Mutations in a minibinder against an isochorismatase-like protein

The target was an isochorismatase-like domain-containing protein from Bacillota.

Target sequence: MVGMQAEFCIDTSLKVGFEYGYEQVLVRDAVTTFDNNHLKAQQIIDFYQEHIWNNRFAQVLDIEDVKNLLN

Starting binder sequence: SHMSKKKQILASVIAQVVASAAAPAEPGMEKEVKKNVSKGVDILEDAGEKELVDKLKKAAEEAMKVPGDPEKVAKIALDVMHEVA

The predicted pose of the binder on its target:
């Protein structure tokens, strides 16, 4: 089952939150996944963060920026 | 939504950490899961949300028991997000 890792679960949660109208952030690289047959784990994470999630379903931010938003 | 912006951001962080905790039940990944849970804890503690830390930790443990079931994982995350006051 290729692609059944954390990026799949995060993707589902983001889309549910998006439909509820939540303003969402993601903590950059706070994603646990595996290499698959085509890509290394970090390549999968980079692809979803930069091309699927960021500026469409969430703002992908470094942990320090997330902390700053909450203060 | 009916939630404040701060609460929406907190909910997003919790959902991400919970979803990441449901990463595959493969030996050796527990360290990475705990590292990501610790990032969520750090954010919540920095925001002064100590009660949510316990809820996040419990939700992450639940999510680790249902790897590969994104709907159950999303439900776990939503239940904690509902507790965001």
């Amino acid at each position: 089952m290729v692609g059944m890792q954390a990026e799949f679960c995060i993707d589902t949660s983001l889309k549910v939150g998006f439909e509820y109208g939540y303003e969402q952030v993601l903590v950059r690289d706070a994603v646990t996944t595996f290499d698959n047959n085509h890509l290394k784990a970090q390549q999968i994470i980079d692809f979803y963060q930069e091309h699927i999630w960021n500026n469409r379903f969430a703002q992908v931010l470094d942990i320090e920026d997330v902390k700053n938003l909450l203060n | 939504s009916h939630m404040s912006k701060k609460k929406q951001i907190l909910a997003s962080v919790i959902a991400q950490v919970v979803a990441s905790a449901a990463a595959p039940a493969e030996p050796g990944m527990e360290k990475e899961v705990k590292k990501n849970v610790s990032k969520g804890v750090d954010i919540l503690e920095d925001a002064g949300e100590k009660e949510l830390v316990d809820k996040l930790k419990k939700a992450a443990e639940e999510a680790m028991k249902v790897p590969g079931d994104p709907e159950k994982v999303a439900k776990i995350a939503l239940d904690v997000m509902h507790e965001v006051a």

All structures and all changes in binding were computational predictions, and none was checked by measurement.

Trial 1 introduced p.Ser20Val and p.Ala23Leu in binder helix 1 and p.Asn36Gly in helix 2, and predicted binding was reduced. Binder Ser20 and Asn36 had both hydrogen-bonded to target Thr32, which neither replacement did. Leu23 added packing against target Gln5 and Ala6. The loss of polar contacts probably outweighed that gain, although the three effects could not be separated. The starting binder remained the working design.

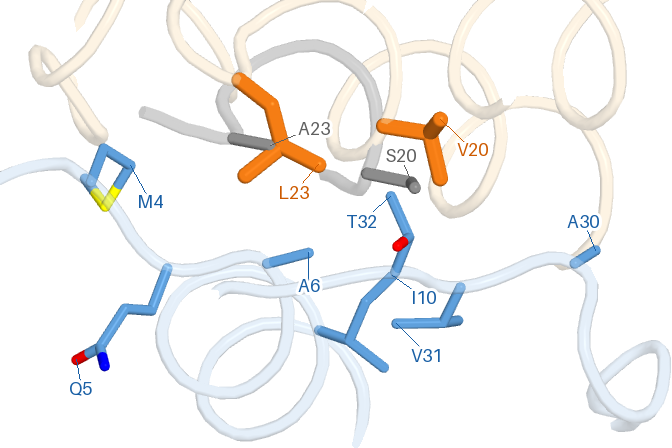
Close-up of p.Ser20Val and p.Ala23Leu, with old side chains gray, new ones orange, and target residues including Gln5, Ala6 and Thr32 blue. In every panel, a dashed line is a polar contact in that particular model; the text follows the consensus of the predictions, so the two can differ.

Trial 2 tested p.Lys39Leu in helix 2 and left predicted binding essentially unchanged. Leucine lay against target Ile63 as lysine had, suggesting that this contact needed only a hydrocarbon surface. Binder Ser20 lost its bond to the target Thr32 backbone without evident cost. The mutation was not kept.

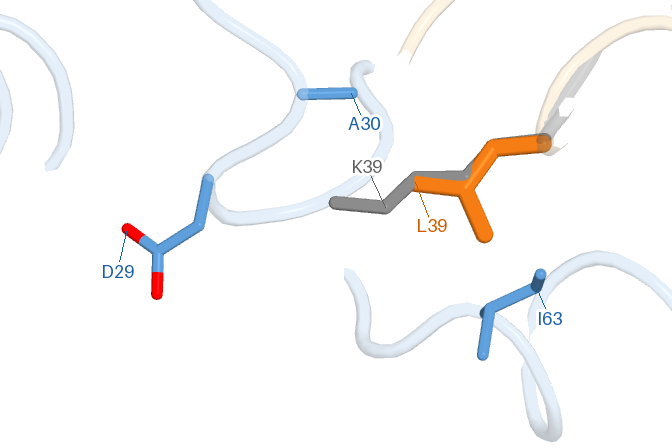
Binder mutation p.Lys39Leu beside target Asp29, Ala30 and Ile63.

Trial 3 combined p.Met3Gln in the N-terminal loop with p.Lys5Pro and p.Pro24Lys in helix 1. Predicted affinity stayed about the same. The three positions lost their respective contacts with target Tyr22, Glu23 and Phe34, including the salt bridge to Glu23, while binder His82 gained a hydrogen bond to target Tyr22. The lost contacts seemed minor or replaceable, and the set was not adopted.

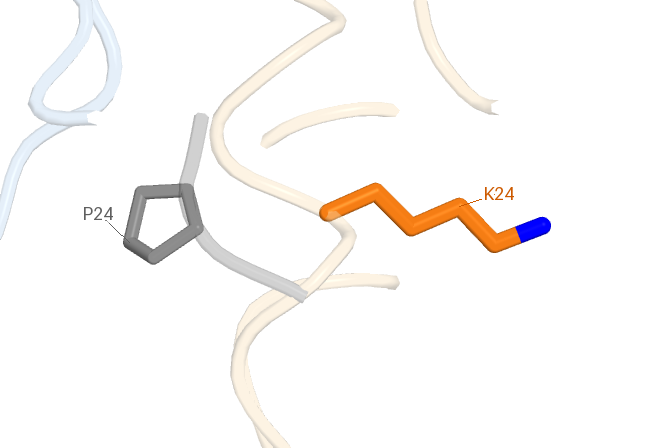
The p.Pro24Lys site, with the old binder overlaid on the new pose and no target residue near enough to draw.

In trial 4, helix 1 received p.Ser12Ile, p.Gln16Thr and p.Ala23Ile, and the modelled interface deteriorated. Binder Ser12 had hydrogen-bonded to the target backbone at Val25, and Gln16 at Val27 and Ala30. All these bonds disappeared: isoleucine has no polar side-chain group, and threonine was probably too short. Wider packing of Ile23 along target Thr32, Thr33 and Phe34 apparently did not compensate, and the mutations were dropped.

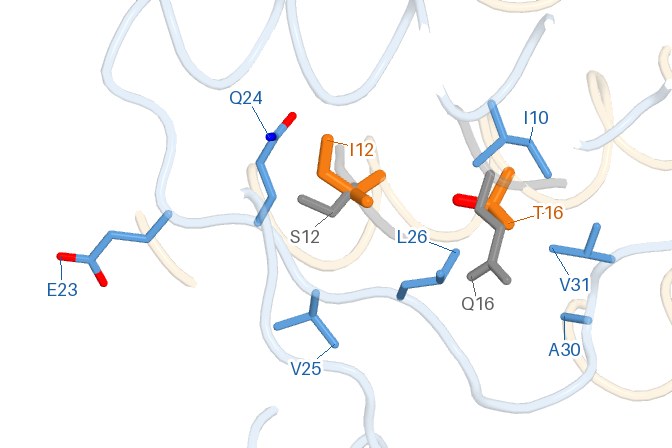
Mutations p.Gln16Thr and p.Ser12Ile with target Gln24, Val25, Leu26 and Ala30.

Trial 5 paired p.Lys5Tyr with p.Asn36Leu, and predicted binding was effectively unchanged. Binder Tyr5 only grazed target Glu23 and Leu69, giving up the salt bridge. Leu36 replaced a hydrogen bond to target Thr32 with packing, possibly an even exchange because threonine offers a methyl group as well as a hydroxyl. Neither mutation was retained.

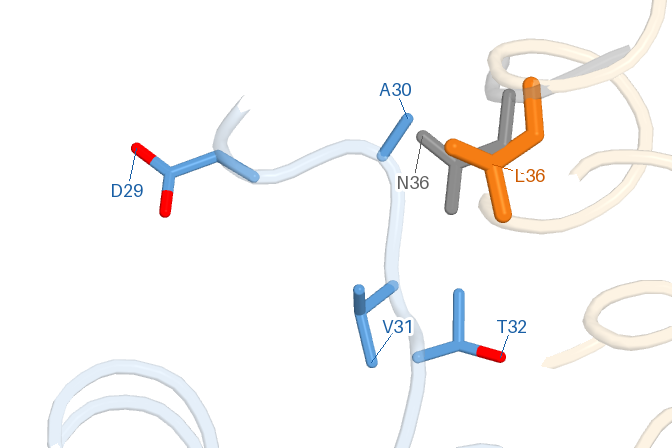
The p.Asn36Leu site and target residues Asp29 through Thr32.

Trial 6 tested p.Asn36Leu alone, and predicted affinity again held level. Leucine rested against target Ala30 and Thr32, while binder Ser20 lost its bond to the Thr32 backbone. Position 36 therefore appeared to accept a nonpolar side chain of similar size, and comparison with trial 5 suggested little effect from p.Lys5Tyr. The working design kept Asn36.

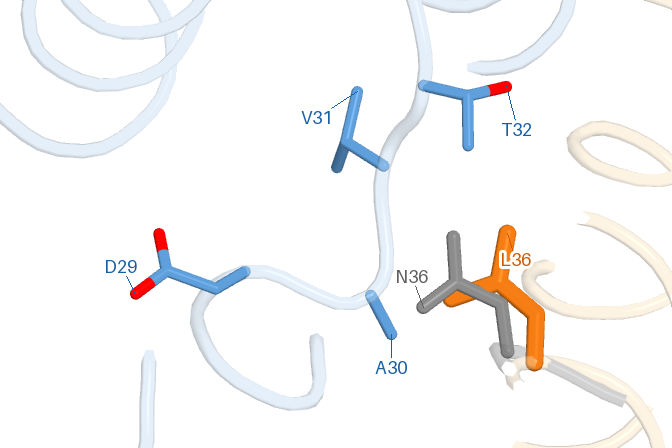
Mutation p.Asn36Leu next to target Ala30, Val31 and Thr32.

With p.Val73Ile in helix 4, trial 7 left the modelled interface about as good as before. Both side chains touched target Cys9, and the extra carbon found no new partner. Valine stayed.

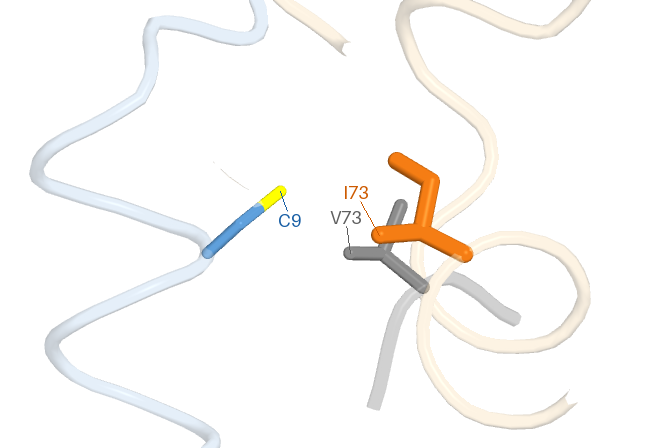
Binder mutation p.Val73Ile beside target Cys9.

Trial 8 placed p.Glu26Ser in the loop after helix 1, with no appreciable change in predicted binding. Neither residue made lasting contact with the target. Elsewhere, the salt bridge from binder Lys5 to target Glu23 lapsed, again with no apparent penalty. The mutation was set aside.

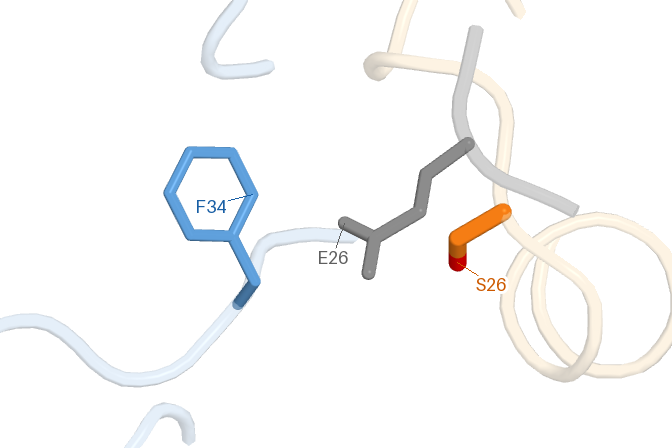
The p.Glu26Ser site with target Phe34.

Trial 9 made the single mutation p.Ser20Asn in helix 1, and predicted affinity increased greatly. Like serine, asparagine hydrogen-bonded to both the backbone and the side chain of target Thr32, but it also reached the backbone of target Ala30. Its longer side chain, ending in an amide that both donates and accepts hydrogen bonds, probably matched this target loop more closely. This variant became the working design.

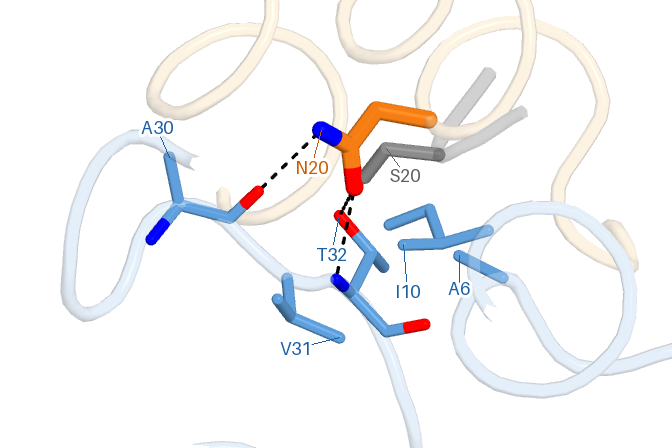
Mutation p.Ser20Asn among target Ala6, Ile10, Ala30, Val31 and Thr32.

Trial 10 combined p.Leu10Ala in helix 1 with p.Pro70Ile and p.Val84Ile in helix 4, and predicted binding was improved. Binder Pro70 had made no stable contact, whereas Ile70 settled against target Gly3, Phe8, Cys9 and Thr12. Ala10 largely withdrew from target Leu70, and position 84 stayed out of the interface. Covering a mostly nonpolar patch with Ile70 was the likeliest explanation, though it was not tested alone. All three mutations were carried forward.

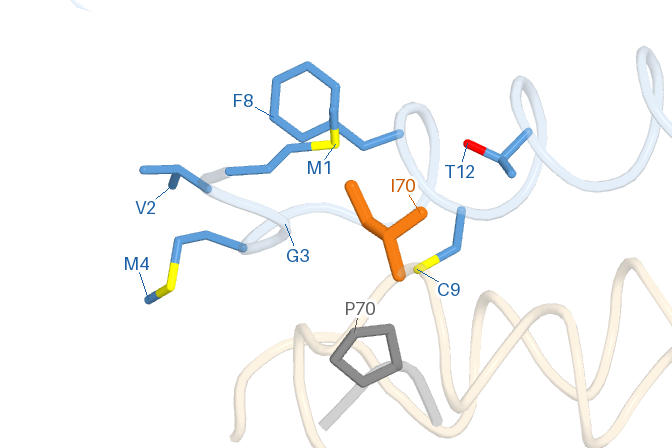
Mutation p.Pro70Ile with target Gly3, Met4, Phe8, Cys9 and Thr12.

Trial 11 introduced p.Ser38Asp in helix 2, and predicted affinity was about the same. Neither residue engaged the target, so the added charge had no partner there. The working design kept Ser38.

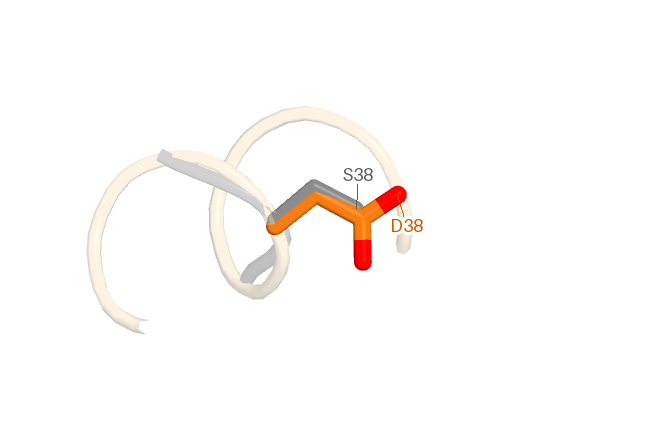
The p.Ser38Asp site, with no target residue close enough to show.

In trial 12, p.Ile9Val in helix 1 accompanied p.Lys39Arg and p.Leu44Met in helix 2. Predicted affinity decreased. Binder Val9 still met target Val25, Leu69 and Leu70, Arg39 added contact with target Ala30, and Met44 lost leucine's marginal touch on target Leu70. Binder Ile70 also separated from target Phe8. Looser hydrophobic packing was plausible, but the contacts identified no clear cause. The set was discarded.

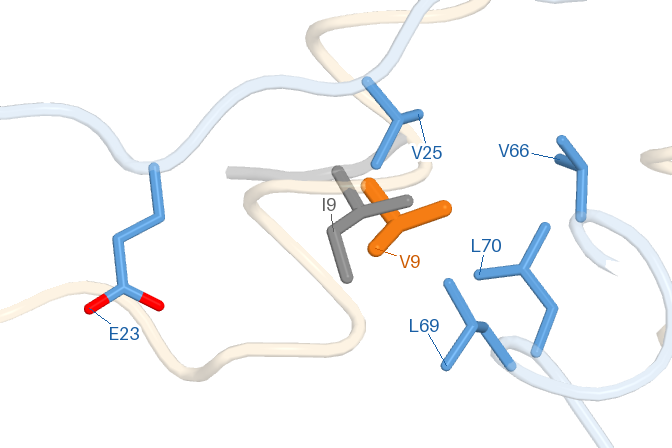
Mutation p.Ile9Val facing target Val25, Val66, Leu69 and Leu70.

Trial 13 put p.Ala22Pro and p.Pro24Ala near the end of helix 1, and the modelled interface improved. In the working design, Pro24 had rested on target Met4. Ala24 lost that contact, and Pro22 only brushed Met4. Binder Val13 now met target Val27, while Asn20 gained packing against target Ala6 and Val31 but lost its bond to Ala30. The mutated residues' own contacts did not explain the gain; moving the rigid proline may have adjusted how the helix sat. Both mutations entered the working design.

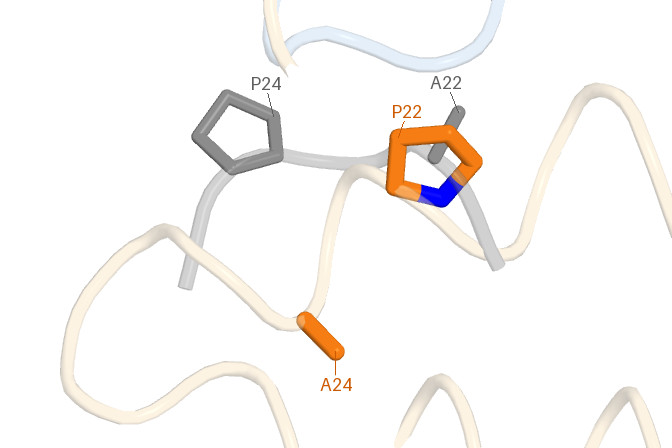
Mutations p.Pro24Ala and p.Ala22Pro, with the old binder overlaid on the new pose and no target residue near enough to draw.

Trial 14 brought together p.Gln16Thr, p.Asn20Val and p.Glu26Lys, and predicted binding was sharply reduced. On helix 1, Thr16 lost glutamine's bonds to the target backbone at Val27 and Ala30, and Val20 lost asparagine's bonds to target Thr32. Lys26, in the binder loop, added contact with target Met4. Together with trials 1 and 4, this suggested that positions 16 and 20 needed polar groups with enough reach. The working design stayed as it was.

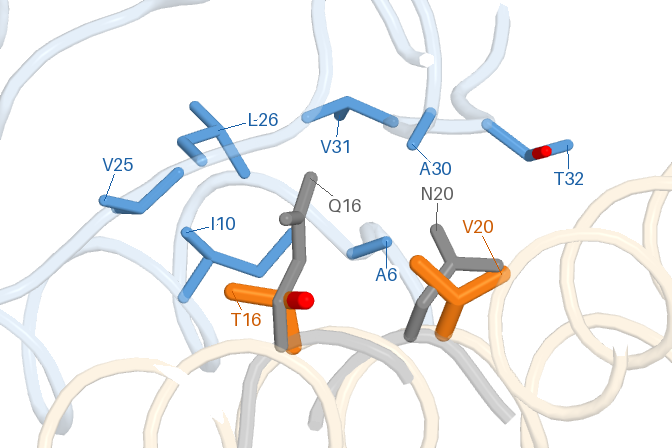
Mutations p.Asn20Val and p.Gln16Thr with target Ala6, Leu26, Ala30 and Thr32.

Trial 15 paired p.Ser12Gly in helix 1 with p.Lys39His in helix 2, and the modelled interface deteriorated. Without the serine hydroxyl, position 12 lost its bond to the target Val25 backbone, and binder Val13 and Ile43 both lost contact with target Val27. His39 preserved the packing against target Ile63, making glycine the more likely cause. Neither mutation was kept.

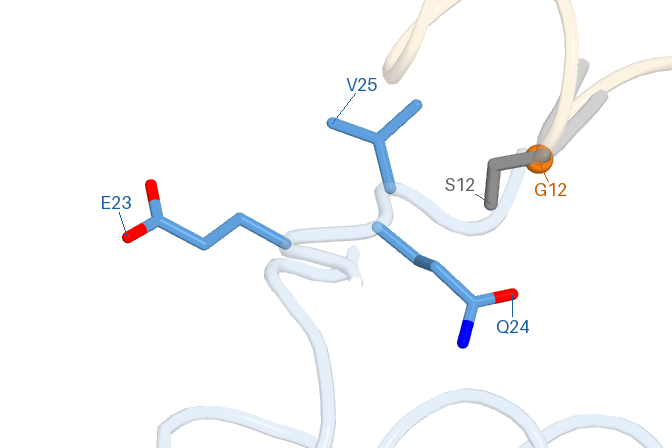
The p.Ser12Gly site beside target Glu23, Gln24 and Val25.

Trial 16 tested p.Ser12Tyr with the helix 4 mutation p.Met81Gln, and predicted affinity decreased steeply. Binder Tyr12 spread across target Tyr22 through Val25 and bonded to the backbone of Glu23 instead of Val25. Binder Gln8 lost its own bond to that Glu23 backbone, while Ile9 and Val13 parted from target Val25 and Val27, respectively. The bulky ring probably disturbed the fit of helix 1 against the target strand. Gln81 still touched target Tyr22, though its greater polarity may also have mattered. The pair was dropped.

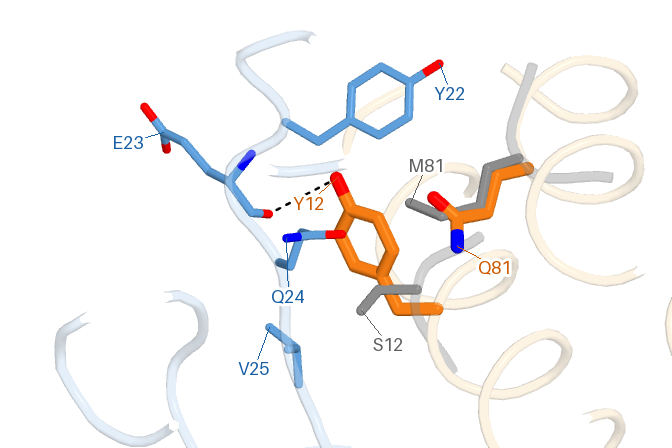
Mutations p.Ser12Tyr and p.Met81Gln with target residues Tyr22 through Val25.

Trial 17 introduced p.Ala19Asp in helix 1 and p.Ile43Leu in helix 2, leaving predicted binding essentially unchanged. Binder Asp19 stayed against target Cys9 and Ile10 and added a hydrogen bond to Ser13. Leu43 exchanged contact with target Val27 for Lys67, whose salt bridge passed from binder Asp42 to Asp46. Gains and losses may have cancelled, and the mutations were not adopted.

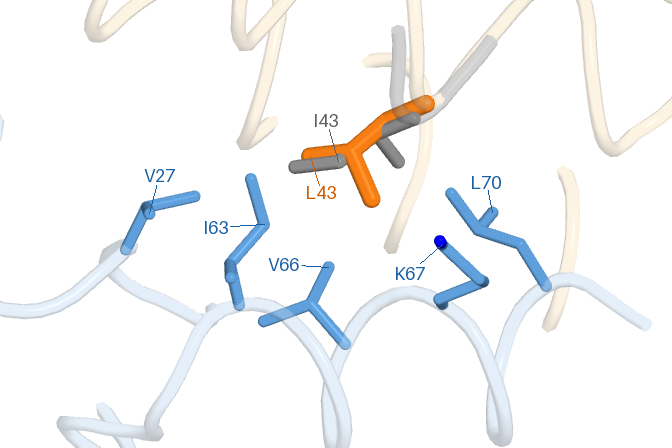
Mutation p.Ile43Leu among target Val27, Ile63, Val66, Lys67 and Leu70.

In trial 18, p.Lys5Leu in helix 1 was joined by p.Asp42Glu in helix 2, and predicted affinity held steady. Binder Leu5 touched target Glu23 but could not form a salt bridge. Glu42 kept the bridge to target Lys67 and packed against it, but also approached the negatively charged target Glu64, which may have offset any benefit. Neither was carried forward.

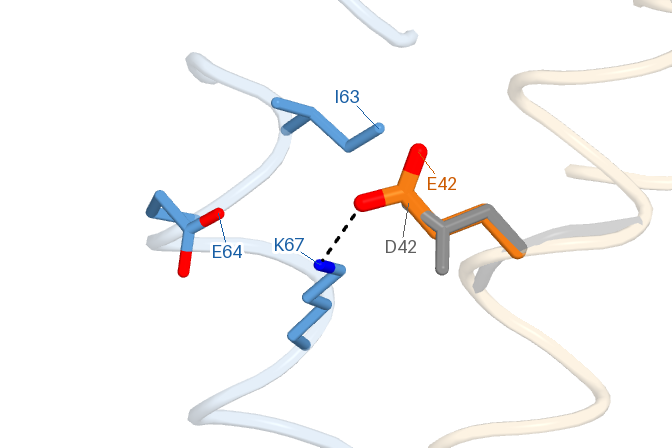
Mutation p.Asp42Glu with target Ile63, Glu64 and Lys67.

Trial 19 combined p.Gln8Lys in helix 1, p.Pro67Ile in the loop before helix 4 and p.His82Phe in helix 4. Predicted binding was reduced. Binder Lys8 lost glutamine's packing and backbone hydrogen bond at target Glu23, and Ile67 only skimmed target Met4, where proline had packed. Phe82 gained aromatic contacts with target Tyr20 and Tyr22, apparently too little to balance one or both losses. The set was discarded.

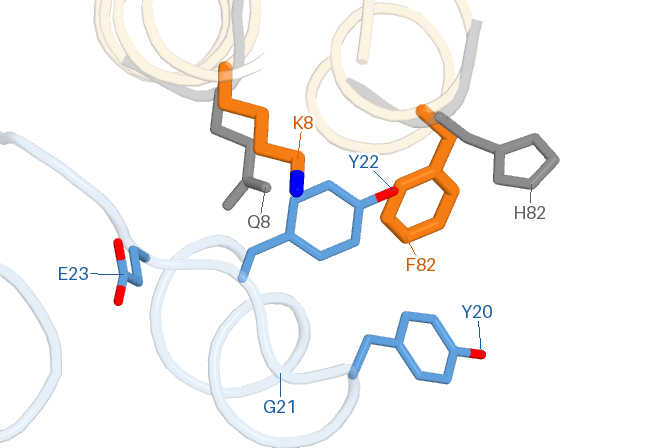
Mutations p.His82Phe and p.Gln8Lys with target Tyr20, Gly21, Tyr22 and Glu23.

The best design overall was the working design from trial 13, carrying p.Leu10Ala, p.Ser20Asn, p.Ala22Pro, p.Pro24Ala, p.Pro70Ile and p.Val84Ile. Its predicted binding was greatly improved over the starting binder, and its interface was modelled with confidence.

Final binder sequence: SHMSKKKQIAASVIAQVVANAPAAAEPGMEKEVKKNVSKGVDILEDAGEKELVDKLKKAAEEAMKVPGDIEKVAKIALDVMHEIA

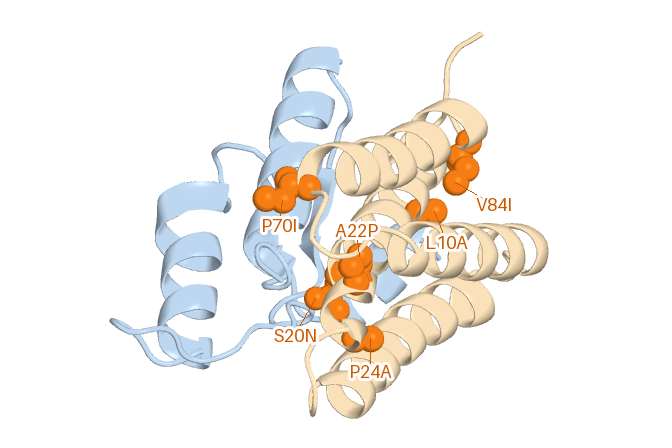
The whole final complex, with the target pale blue, the binder pale orange, and side chains that differ from the start as orange spheres.

The predictions favored a binder whose helix 1 hydrogen-bonded along the target from Glu23 to Thr32, mostly to backbone groups. Asparagine at binder position 20, facing target Thr32, had the clearest support, as the only gain isolated by a single mutation. A small polar serine at position 12 and a long glutamine at 16 also appeared important, as did Gln8 on thinner evidence, although these were only replaced alongside other mutations.

Around those bonds, the favored design used nonpolar packing. Binder Ile9, Val13 and Ile43 covered the target surface formed by Val25, Val27, Ile63, Val66, Leu69 and Leu70, and binder Ile70 lay against target Phe8, Cys9 and Thr12. Isoleucine at 70 was favored as part of a group of mutations, and proline was preferred at 22 over 24.

The predictions argued against valine at binder position 20, threonine at 16, and glycine or bulky side chains at 12, since every set containing one lowered predicted affinity, even when it added packing. The salt bridge from binder Lys5 appeared dispensable, and leucine at 36 or 39, serine at 26, aspartate at 38 and isoleucine at 73 were tolerated without predicted benefit.